A glycine in a loop, with no side chain to shield its backbone, sits among hydrophobic and charged residues at this site on pyruvate ferredoxin oxidoreductase from a Rhodospirillaceae bacterium. The binder is a 125-residue nanobody, and both chains are numbered sequentially, without an antibody scheme. Every structure, gain and loss described here is a computational estimate, not a measurement.

Target sequence: MELTEVRFAGSGGQGLILSARMLFRALSIEGKTAARSQGYEPTSRGGFCFSDVVAGQGDLDYPLSTSLDYLLALDQVGVAPSQHLLKKGALVIADGRLTPEPPTKNVDLYRAPLTDQAIAIGSIRVANIIGLGLMCGLGGICAKEALAKAIASETPKNFLELNLEALDVGFATVDELKAA

Starting nanobody: QVQLVESGGGSVQAGGSLRLSCAASGQTLSLKIMGWFRQAPGKEREGVAALKIIPRYTYYADSVKGRFTVSLDNAKNTVYLQMNSLKPEDTALYYCAAGTPGFGDFLSPSSYSYWGQGTQVTVSA

Predicted structure:
């Protein structure tokens, strides 16, 4: 049984747990089996945080990632603790502003202006959702429609429109990168 | 809407090689996987080799591991199947397939939405 292993990594306050929950919910909507795990370095609010989703067919006995297929690195602090877990050829999406030195060895690296895009549409706090959209759009982890439903179920009403716009930006970035 | 056109089939003696090509056209930006399937007369269609585009991973049926190699030329939207050390049991109609989900069993026909017309490979003893 082949597993798909996804990490959202960065610093506290970047919505890492929320974006992992949105992905988990989207996979569930599509009838797929998934498990989540999370953790942080308990030194400060700005320290390393991560949230992982492990998906496959059949039972998932252990939710901790051991070989990542996908990494979304929203902050440099998330790189060092994650890079030894990256599978050869893994997709790495790194924020151009906050992750200036992403992993480069044996990975498929996409540097994207997630923070700047988030600011441009109204809030730095949606960089995680832009990244989620870009990652799913590149890798086909789940459909955009399932992600939109998951966002709707996980988002307070006041933030729903912005979060859906962030998802759209993420998928539109896929088209721009492939057209270039 | 994606169209797939296979080429490169033919007849070869056992131990020989063939290279199949599959050119994709249309809305190819949506594709996440491409694969090769084969069907011998009276048998079920079976997965031979598959390629996930991003991250770039390859998958092979046990019967062809070490002999067949799947590859992709992104610039030409063309997937290839290099078939070496061919055996008479490799004789079949070979199909190219493409799909938009990037999750699942990539050697299963159910993971694919687009199919080519097939190209015949015949391996004589």
């Amino acid at each position: 049984m082949e597993l798909t292993e996804v990490r959202f990594a960065g610093s506290g306050g970047q919505g890492l747990i929320l974006s992992a929950r949105m992905l988990f919910r989207a996979l569930s909507i599509e009838g797929k089996t998934a498990a989540r795990s999370q953790g942080y370095e308990p030194t400060s609010r700005g320290g390393f945080c991560f949230s992982d989703v492990v998906a496959g067919q059949g039972d998932l006995d252990y939710p901790l990632s051991t070989s990542l297929d996908y990494l979304l690195a929203l902050d440099q602090v998330g790189v060092a603790p994650s890079q030894h877990l990256l599978k050869k050829g893994a997709l790495v999406i790194a924020d151009g502003r906050l992750t200036p030195e992403p992993p480069t060895k044996n990975v498929d690296l996409y540097r994207a202006p997630l923070t700047d895009q988030a600011i441009a549409i109204g809030s730095i706090r949606v960089a995680n959702i832009i990244g989620l959209g870009l990652m799913c759009g590149l890798g086909g982890i789940c459909a955009k429609e399932a992600l939109a439903k998951a966002i709707a179920s996980e988002t307070p009403k006041n933030f729903l429109e912005l979060n859906l716009e962030a998802l759209d930006v993420g998928f539109a970035t896929v088209d721009e990168l492939k057209a270039a | 809407q994606v169209q797939l056109v296979e080429s490169g089939g033919g007849s070869v003696q056992a131990g020989g090689s063939l290279r199949l090509s599959c050119a994709a056209s249309g809305q190819t930006l949506s594709l996440k996987i491409m694969g090769w399937f084969r069907q011998a007369p009276g048998k079920e269609r079976e997965g031979v080799a598959a390629l996930k585009i991003i991250p770039r991973y390859t998958y092979y049926a046990d019967s062809v591991k070490g002999r067949f190699t799947v590859s992709l030329d992104n610039a030409k939207n063309t997937v290839y199947l290099q078939m070496n050390s061919l055996k008479p049991e490799d004789t079949a109609l070979y199909y190219c397939a493409a799909g938009t989900p990037g999750f699942g069993d990539f050697l299963s026909p159910s993971s694919y939405s687009y199919w080519g017309q097939g190209t015949q490979v015949t391996v004589s003893a």

Each variant is compared with the working design, the best one so far.

## Y57D/F103Q

Is Y57D/F103Q likely to reinforce the interaction? No, it is predicted to undermine it severely.

In the starting binder, Tyr57 of CDR2 hydrogen-bonds to target Asp69 and rests against Lys87 and Gly89. Phe103 of CDR3 covers the target's Thr4, Lys32, Ala55 and Gly56. The variant cannot be placed reliably, but losing both rings and putting an acid near Asp69 could each be costly.

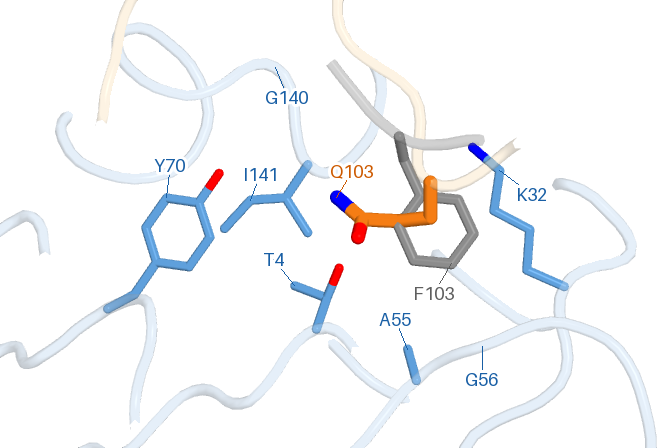
F103Q is overlaid on the working design's pose near target Thr4, Lys32, Ala55 and Gly56, with the old side chain gray, the new one orange and target residues blue. The close-ups each come from a single predicted structure, whose polar contacts are dashed; some don't hold up in repeat predictions, and the text doesn't count them.

## I54F/Y59V

How does I54F/Y59V compare with the working design? Its predicted affinity falls far short.

In CDR2, Ile54 nestles against target Leu91 and Leu138, while Tyr59 touches target Glu2. No dependable bound structure emerges for the variant. Phenylalanine may crowd the leucines, or valine may lack tyrosine's reach.

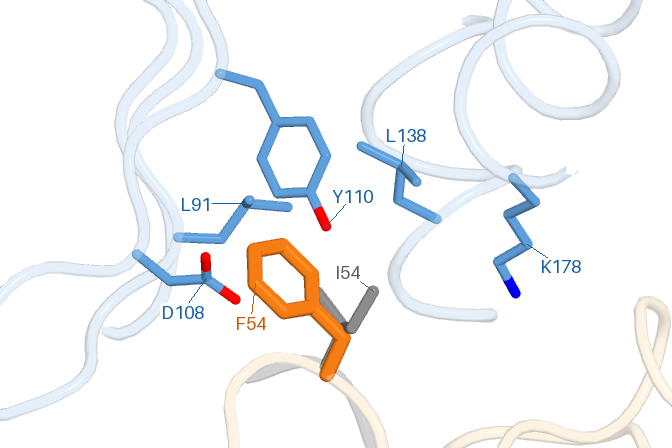
I54F is overlaid on the working design's pose beside target Leu91, Tyr110 and Leu138.

## F103L/D105G

What is the outcome of F103L/D105G? Computed binding is greatly impaired.

Both replacements lie in CDR3. One exchanges the ring lying on target Thr4 and Ala55 for a smaller, branched side chain. The other removes Asp105, which only grazes target Gln57. Glycine might loosen the loop, but the variant's placement is too uncertain for contacts to explain the loss.

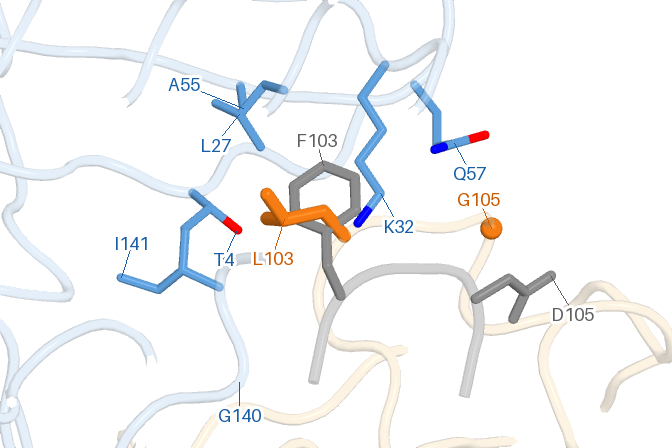
F103L/D105G is shown with target Thr4, Leu27, Gln57 and Ile141.

## K32S/F103L

Is K32S/F103L worth synthesizing for tighter binding? Probably yes: predicted binding improves, and this becomes the working design.

The binder's Lys32, in CDR1, lies along target residues Leu138 to Gly140, close to the like charge of target Lys178. Serine merely brushes Gly140 but presumably relieves that repulsion. Binder Leu103 contacts target Thr4, Leu27 and Ile141, and its backbone hydrogen-bonds to the target's Lys32 and Ile141. Binder Pro101 also meets target Gly140 and Cys142, while Tyr59 leaves target Glu2.

Leucine is therefore acceptable at 103 in this setting. The contrast with the previous variant could come from gaining Ser32, keeping Asp105, or both.

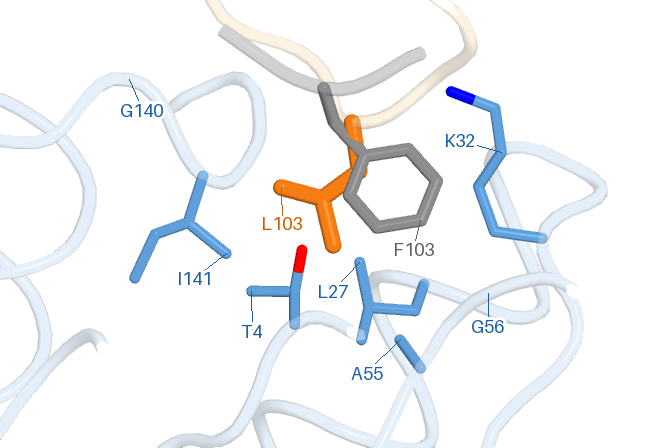
F103L is shown among target Thr4, Leu27, Lys32 and Ile141.

## I54V/Y57G

Does I54V/Y57G make a stronger binder, a weaker one, or no difference? A much weaker one is predicted.

Shortening binder Ile54 to valine keeps target Leu91 within reach but gives up Leu138. Glycine at 57 makes no lasting contact, forfeiting tyrosine's hydrogen bond to target Asp69 and its packing against Lys87. CDR2 seems to need more bulk at one or both positions.

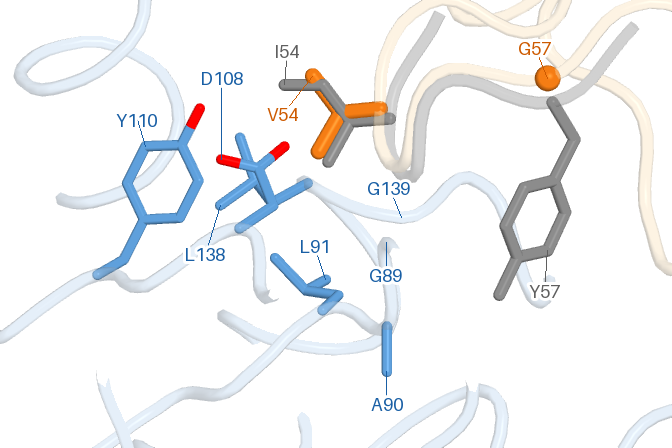
I54V/Y57G is shown with target Gly89, Leu91 and Leu138.

## P55N/L103T

Would P55N/L103T reinforce the interaction? No, it is expected to weaken it sharply.

Binder Pro55 sits against target Tyr70 and Ala90, and Leu103 reaches the hydrophobic target pair Leu27 and Ile141. Both replacements bring polar groups to largely nonpolar contacts. That is a plausible penalty, although there is no trustworthy pose to confirm it.

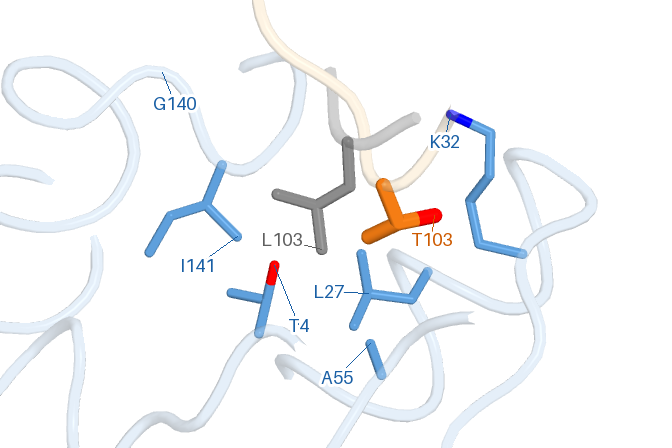
L103T is overlaid on the working design's pose near target Thr4, Leu27 and Ile141.

## P55L/P101L

How does P55L/P101L measure up to the working design? It trails far behind in modelled affinity.

The nanobody adopts a different pose. Its residue 55 moves from target Tyr70 and Ala90 to Tyr110 and Leu138. Its Leu101 only skims the target loop from Gly139 to Ile141, where proline fits against Gly140 and Cys142. The compact, rigid shape of either proline may help hold the earlier arrangement.

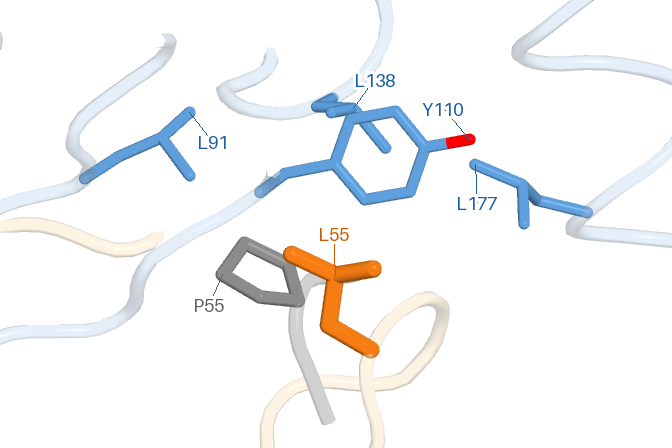
P55L is shown near target Tyr110 and Leu138, with the old binder overlaid on the new pose.

## L29E/L103G

What happens to binding with L29E/L103G? It is predicted to be badly impaired.

Leu29 in CDR1 leans on target Lys178 and hydrogen-bonds to it through the backbone. Glutamate could in principle pair with that lysine, but no convincing complex forms in the model. Glycine at 103 removes the whole side chain facing target Leu27 and Ile141, which probably contributes.

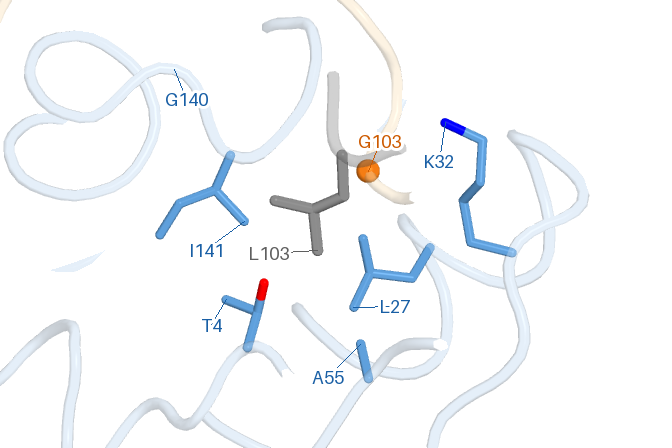
L103G is overlaid on the working design's pose beside target Thr4, Leu27 and Ile141.

## L29E/S32H

Is L29E/S32H worth making if the goal is higher affinity? No, it is expected to bind worse.

Binder Glu29 keeps the backbone hydrogen bond to target Lys178, but loses leucine's packing and gains no salt bridge. His32 touches target Gly140 more fully than serine does, while binder Lys52 loses its hydrogen bond to target Tyr70. Placing opposite charges near each other does not guarantee that they pair.

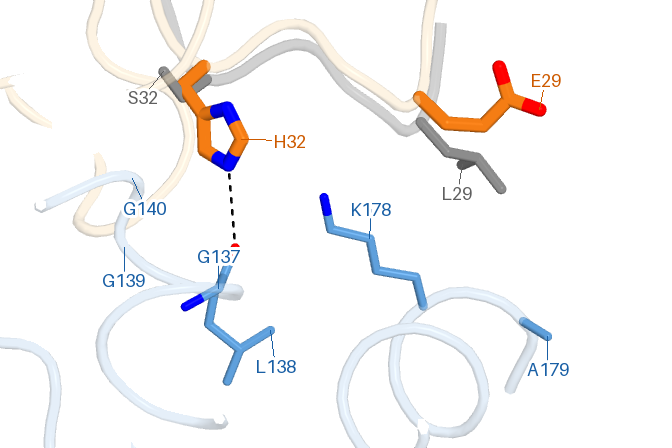
L29E/S32H is shown with target Gly140, Lys178 and Ala179.

## G102L/L103A

Where does G102L/L103A belong: stronger, weaker or unchanged? Its computed binding is far weaker.

The pose shifts, and binder Leu102 takes over the contacts with target Thr4, Leu27 and Ile141, while Ala103 moves to target Leu3, Ala55 and Gly56. Despite new contacts at binder Ser32 and Ile54, the hydrogen bonds from Gly102 to target Gly140 and from Lys52 to target Gly139 disappear. Covering the hydrophobic patch from the neighboring position appears to pull the loop out of register.

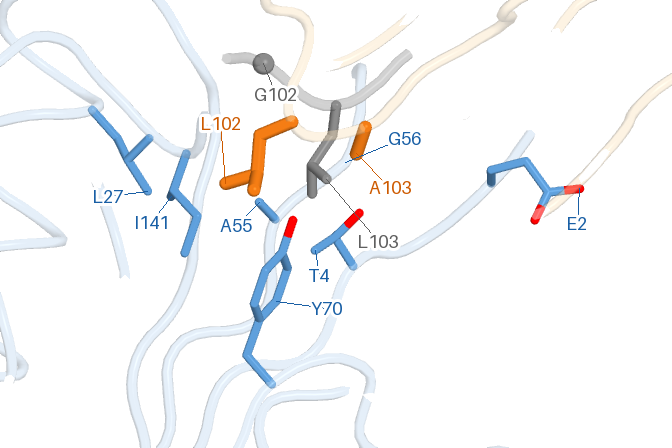
G102L/L103A is shown near target Thr4, Leu27, Ala55 and Ile141, with the old binder overlaid on the new pose.

## P101R/L103I

Is the interaction likely to be reinforced by P101R/L103I? Yes, it is predicted to strengthen, and both replacements join Ser32 in the working design.

Binder Arg101 keeps proline's contact with target Cys142 and adds a salt bridge to Glu30, a hydrogen bond to the Gly140 backbone and contact with Ala143. Ile103 lies against target Thr4, Lys32 and Ile141, without leucine's backbone hydrogen bonds. Elsewhere, binder Leu29 reaches target Asp175, the Leu31 backbone bonds to target Lys178, and Tyr59 regains target Glu2. The salt bridge is an appealing explanation, though neither replacement is tested alone.

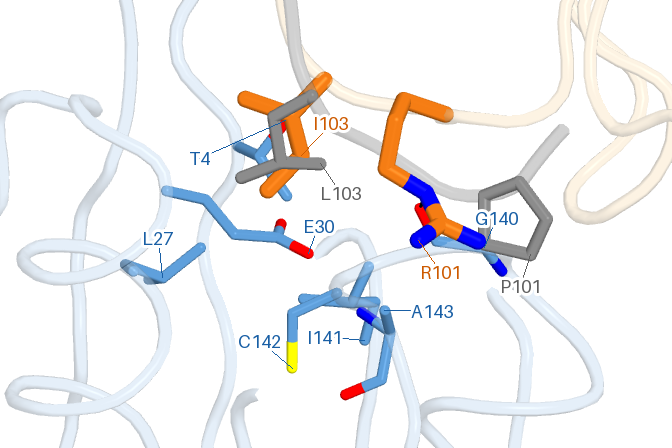
P101R/L103I is shown with target Thr4, Glu30, Ile141 and Cys142.

## L29Q/I103N

How does L29Q/I103N compare in affinity? It is computed to fall well below the working design.

Binder Gln29 retains target Lys178 but lets go of Asp175 and Ala179. Asn103 still touches target Thr4, but trades packing against Lys32 and Ile141 for a hydrogen bond to the Ile141 backbone. The hydrogen bonds from binder Leu31 to Lys178 and Arg101 to Gly140 vanish too. One new polar bond seems poor compensation for these losses.

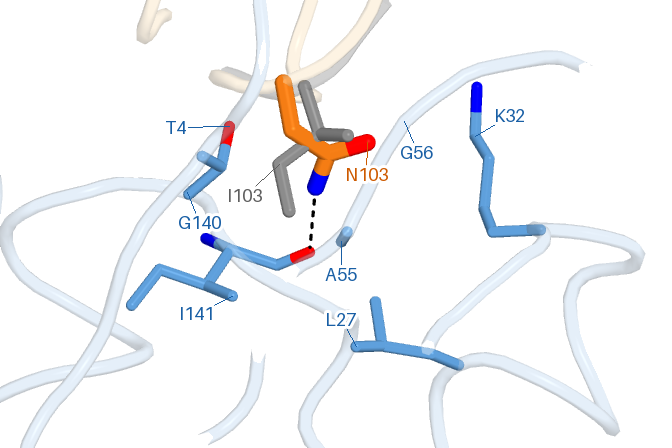
I103N is shown among target Thr4, Lys32 and Ile141.

## L29D/I103F

How would you characterize the effect of L29D/I103F? Predicted binding is heavily impaired.

Binder Asp29 keeps only the backbone bond to target Lys178, and its charge may be unwelcome near target Asp175. Phe103 returns to target Ala55 and Gly56 at the expense of Ile141. Binder Leu31 and Arg101 again lose their hydrogen bonds, suggesting that the disturbance spreads along both loops.

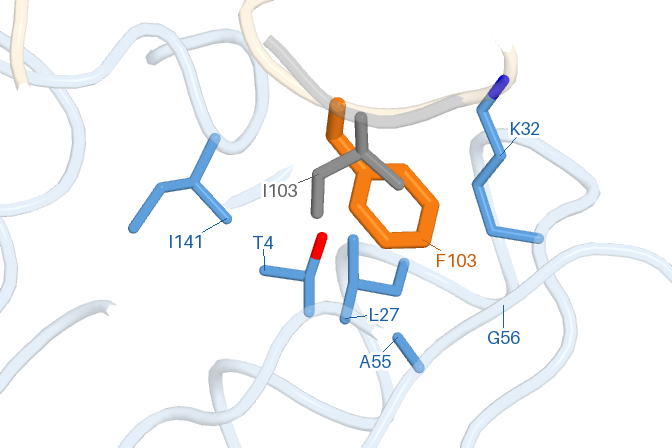
I103F is shown with target Thr4, Ala55, Gly56 and Ile141.

## L29I/L31F

Would L29I/L31F be worth synthesizing for a tighter grip? No, modelled binding is worse.

Neither new CDR1 residue holds a steady contact. Both backbone bonds to target Lys178 are lost, along with leucine's packing on that helix, although binder Ser30 picks up a hydrogen bond to the lysine. Hydrophobic character alone is apparently insufficient here, and shape may matter too.

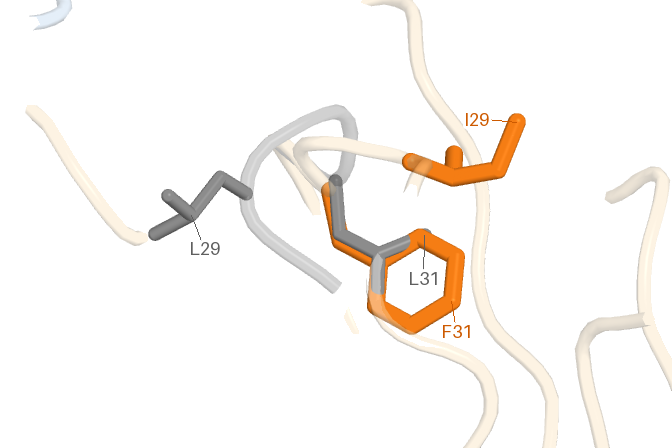
L29I/L31F is shown with the old binder overlaid on the new pose and no target residue near enough to draw.

## K52L/R56A

Is K52L/R56A a stronger binder, a weaker one, or about the same? It is predicted to be much weaker.

In CDR2, leucine cannot reproduce the hydrogen bond from Lys52 to target Tyr70, whereas Arg56 has only a glancing contact with target Gly89 to lose. Two positive charges also go. With no reliable placement for the variant, the cause remains open.

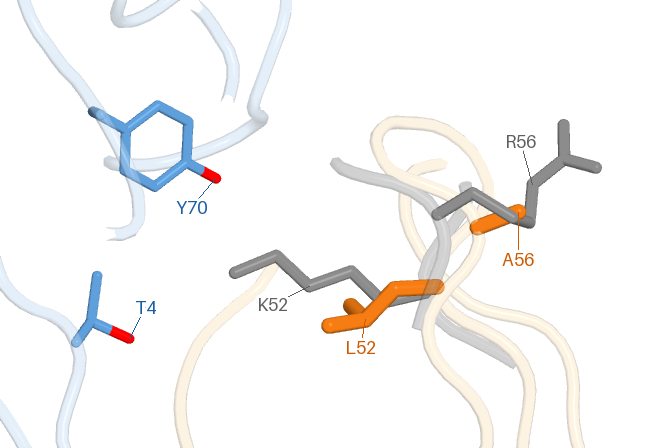
K52L/R56A is overlaid on the working design's pose near target Thr4 and Tyr70.

## What the target wants

The best design overall carries K32S/P101R/F103I. It is predicted to bind far better than the start, with a confidently modelled interface.

Final sequence: QVQLVESGGGSVQAGGSLRLSCAASGQTLSLSIMGWFRQAPGKEREGVAALKIIPRYTYYADSVKGRFTVSLDNAKNTVYLQMNSLKPEDTALYYCAAGTRGIGDFLSPSSYSYWGQGTQVTVSA

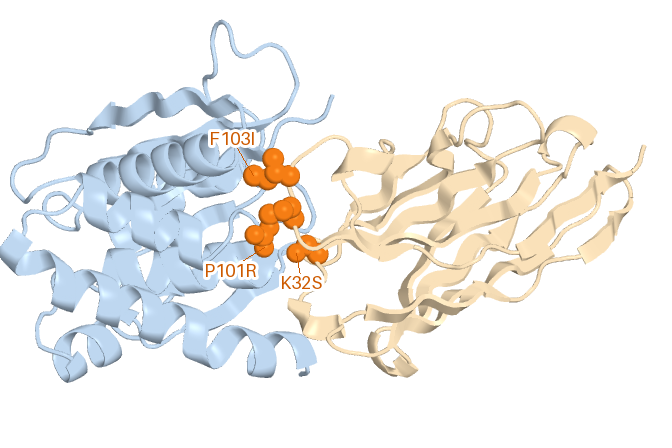
The final complex shows the target in pale blue, the binder in pale orange and the side chains that differ from the start as orange spheres.

The replacements come in pairs, so preferences at single positions are inferences. In CDR3, the predictions favor arginine at 101 facing target Glu30, glycine at 102 bonded to the backbone of target Gly140, and isoleucine or leucine at 103 against target Thr4 and Ile141. In CDR1, they favor leucines at 29 and 31 beside target Lys178, and a small, neutral serine at 32. In CDR2, they favor keeping Lys52 to hydrogen-bond with target Tyr70, Ile54 and Pro55 for nonpolar packing, and Tyr57 against target Asp69 and Lys87.

They disfavor variants with polar or tiny residues at 103, acids at 29, bulk at 102, or trimmed CDR2 side chains.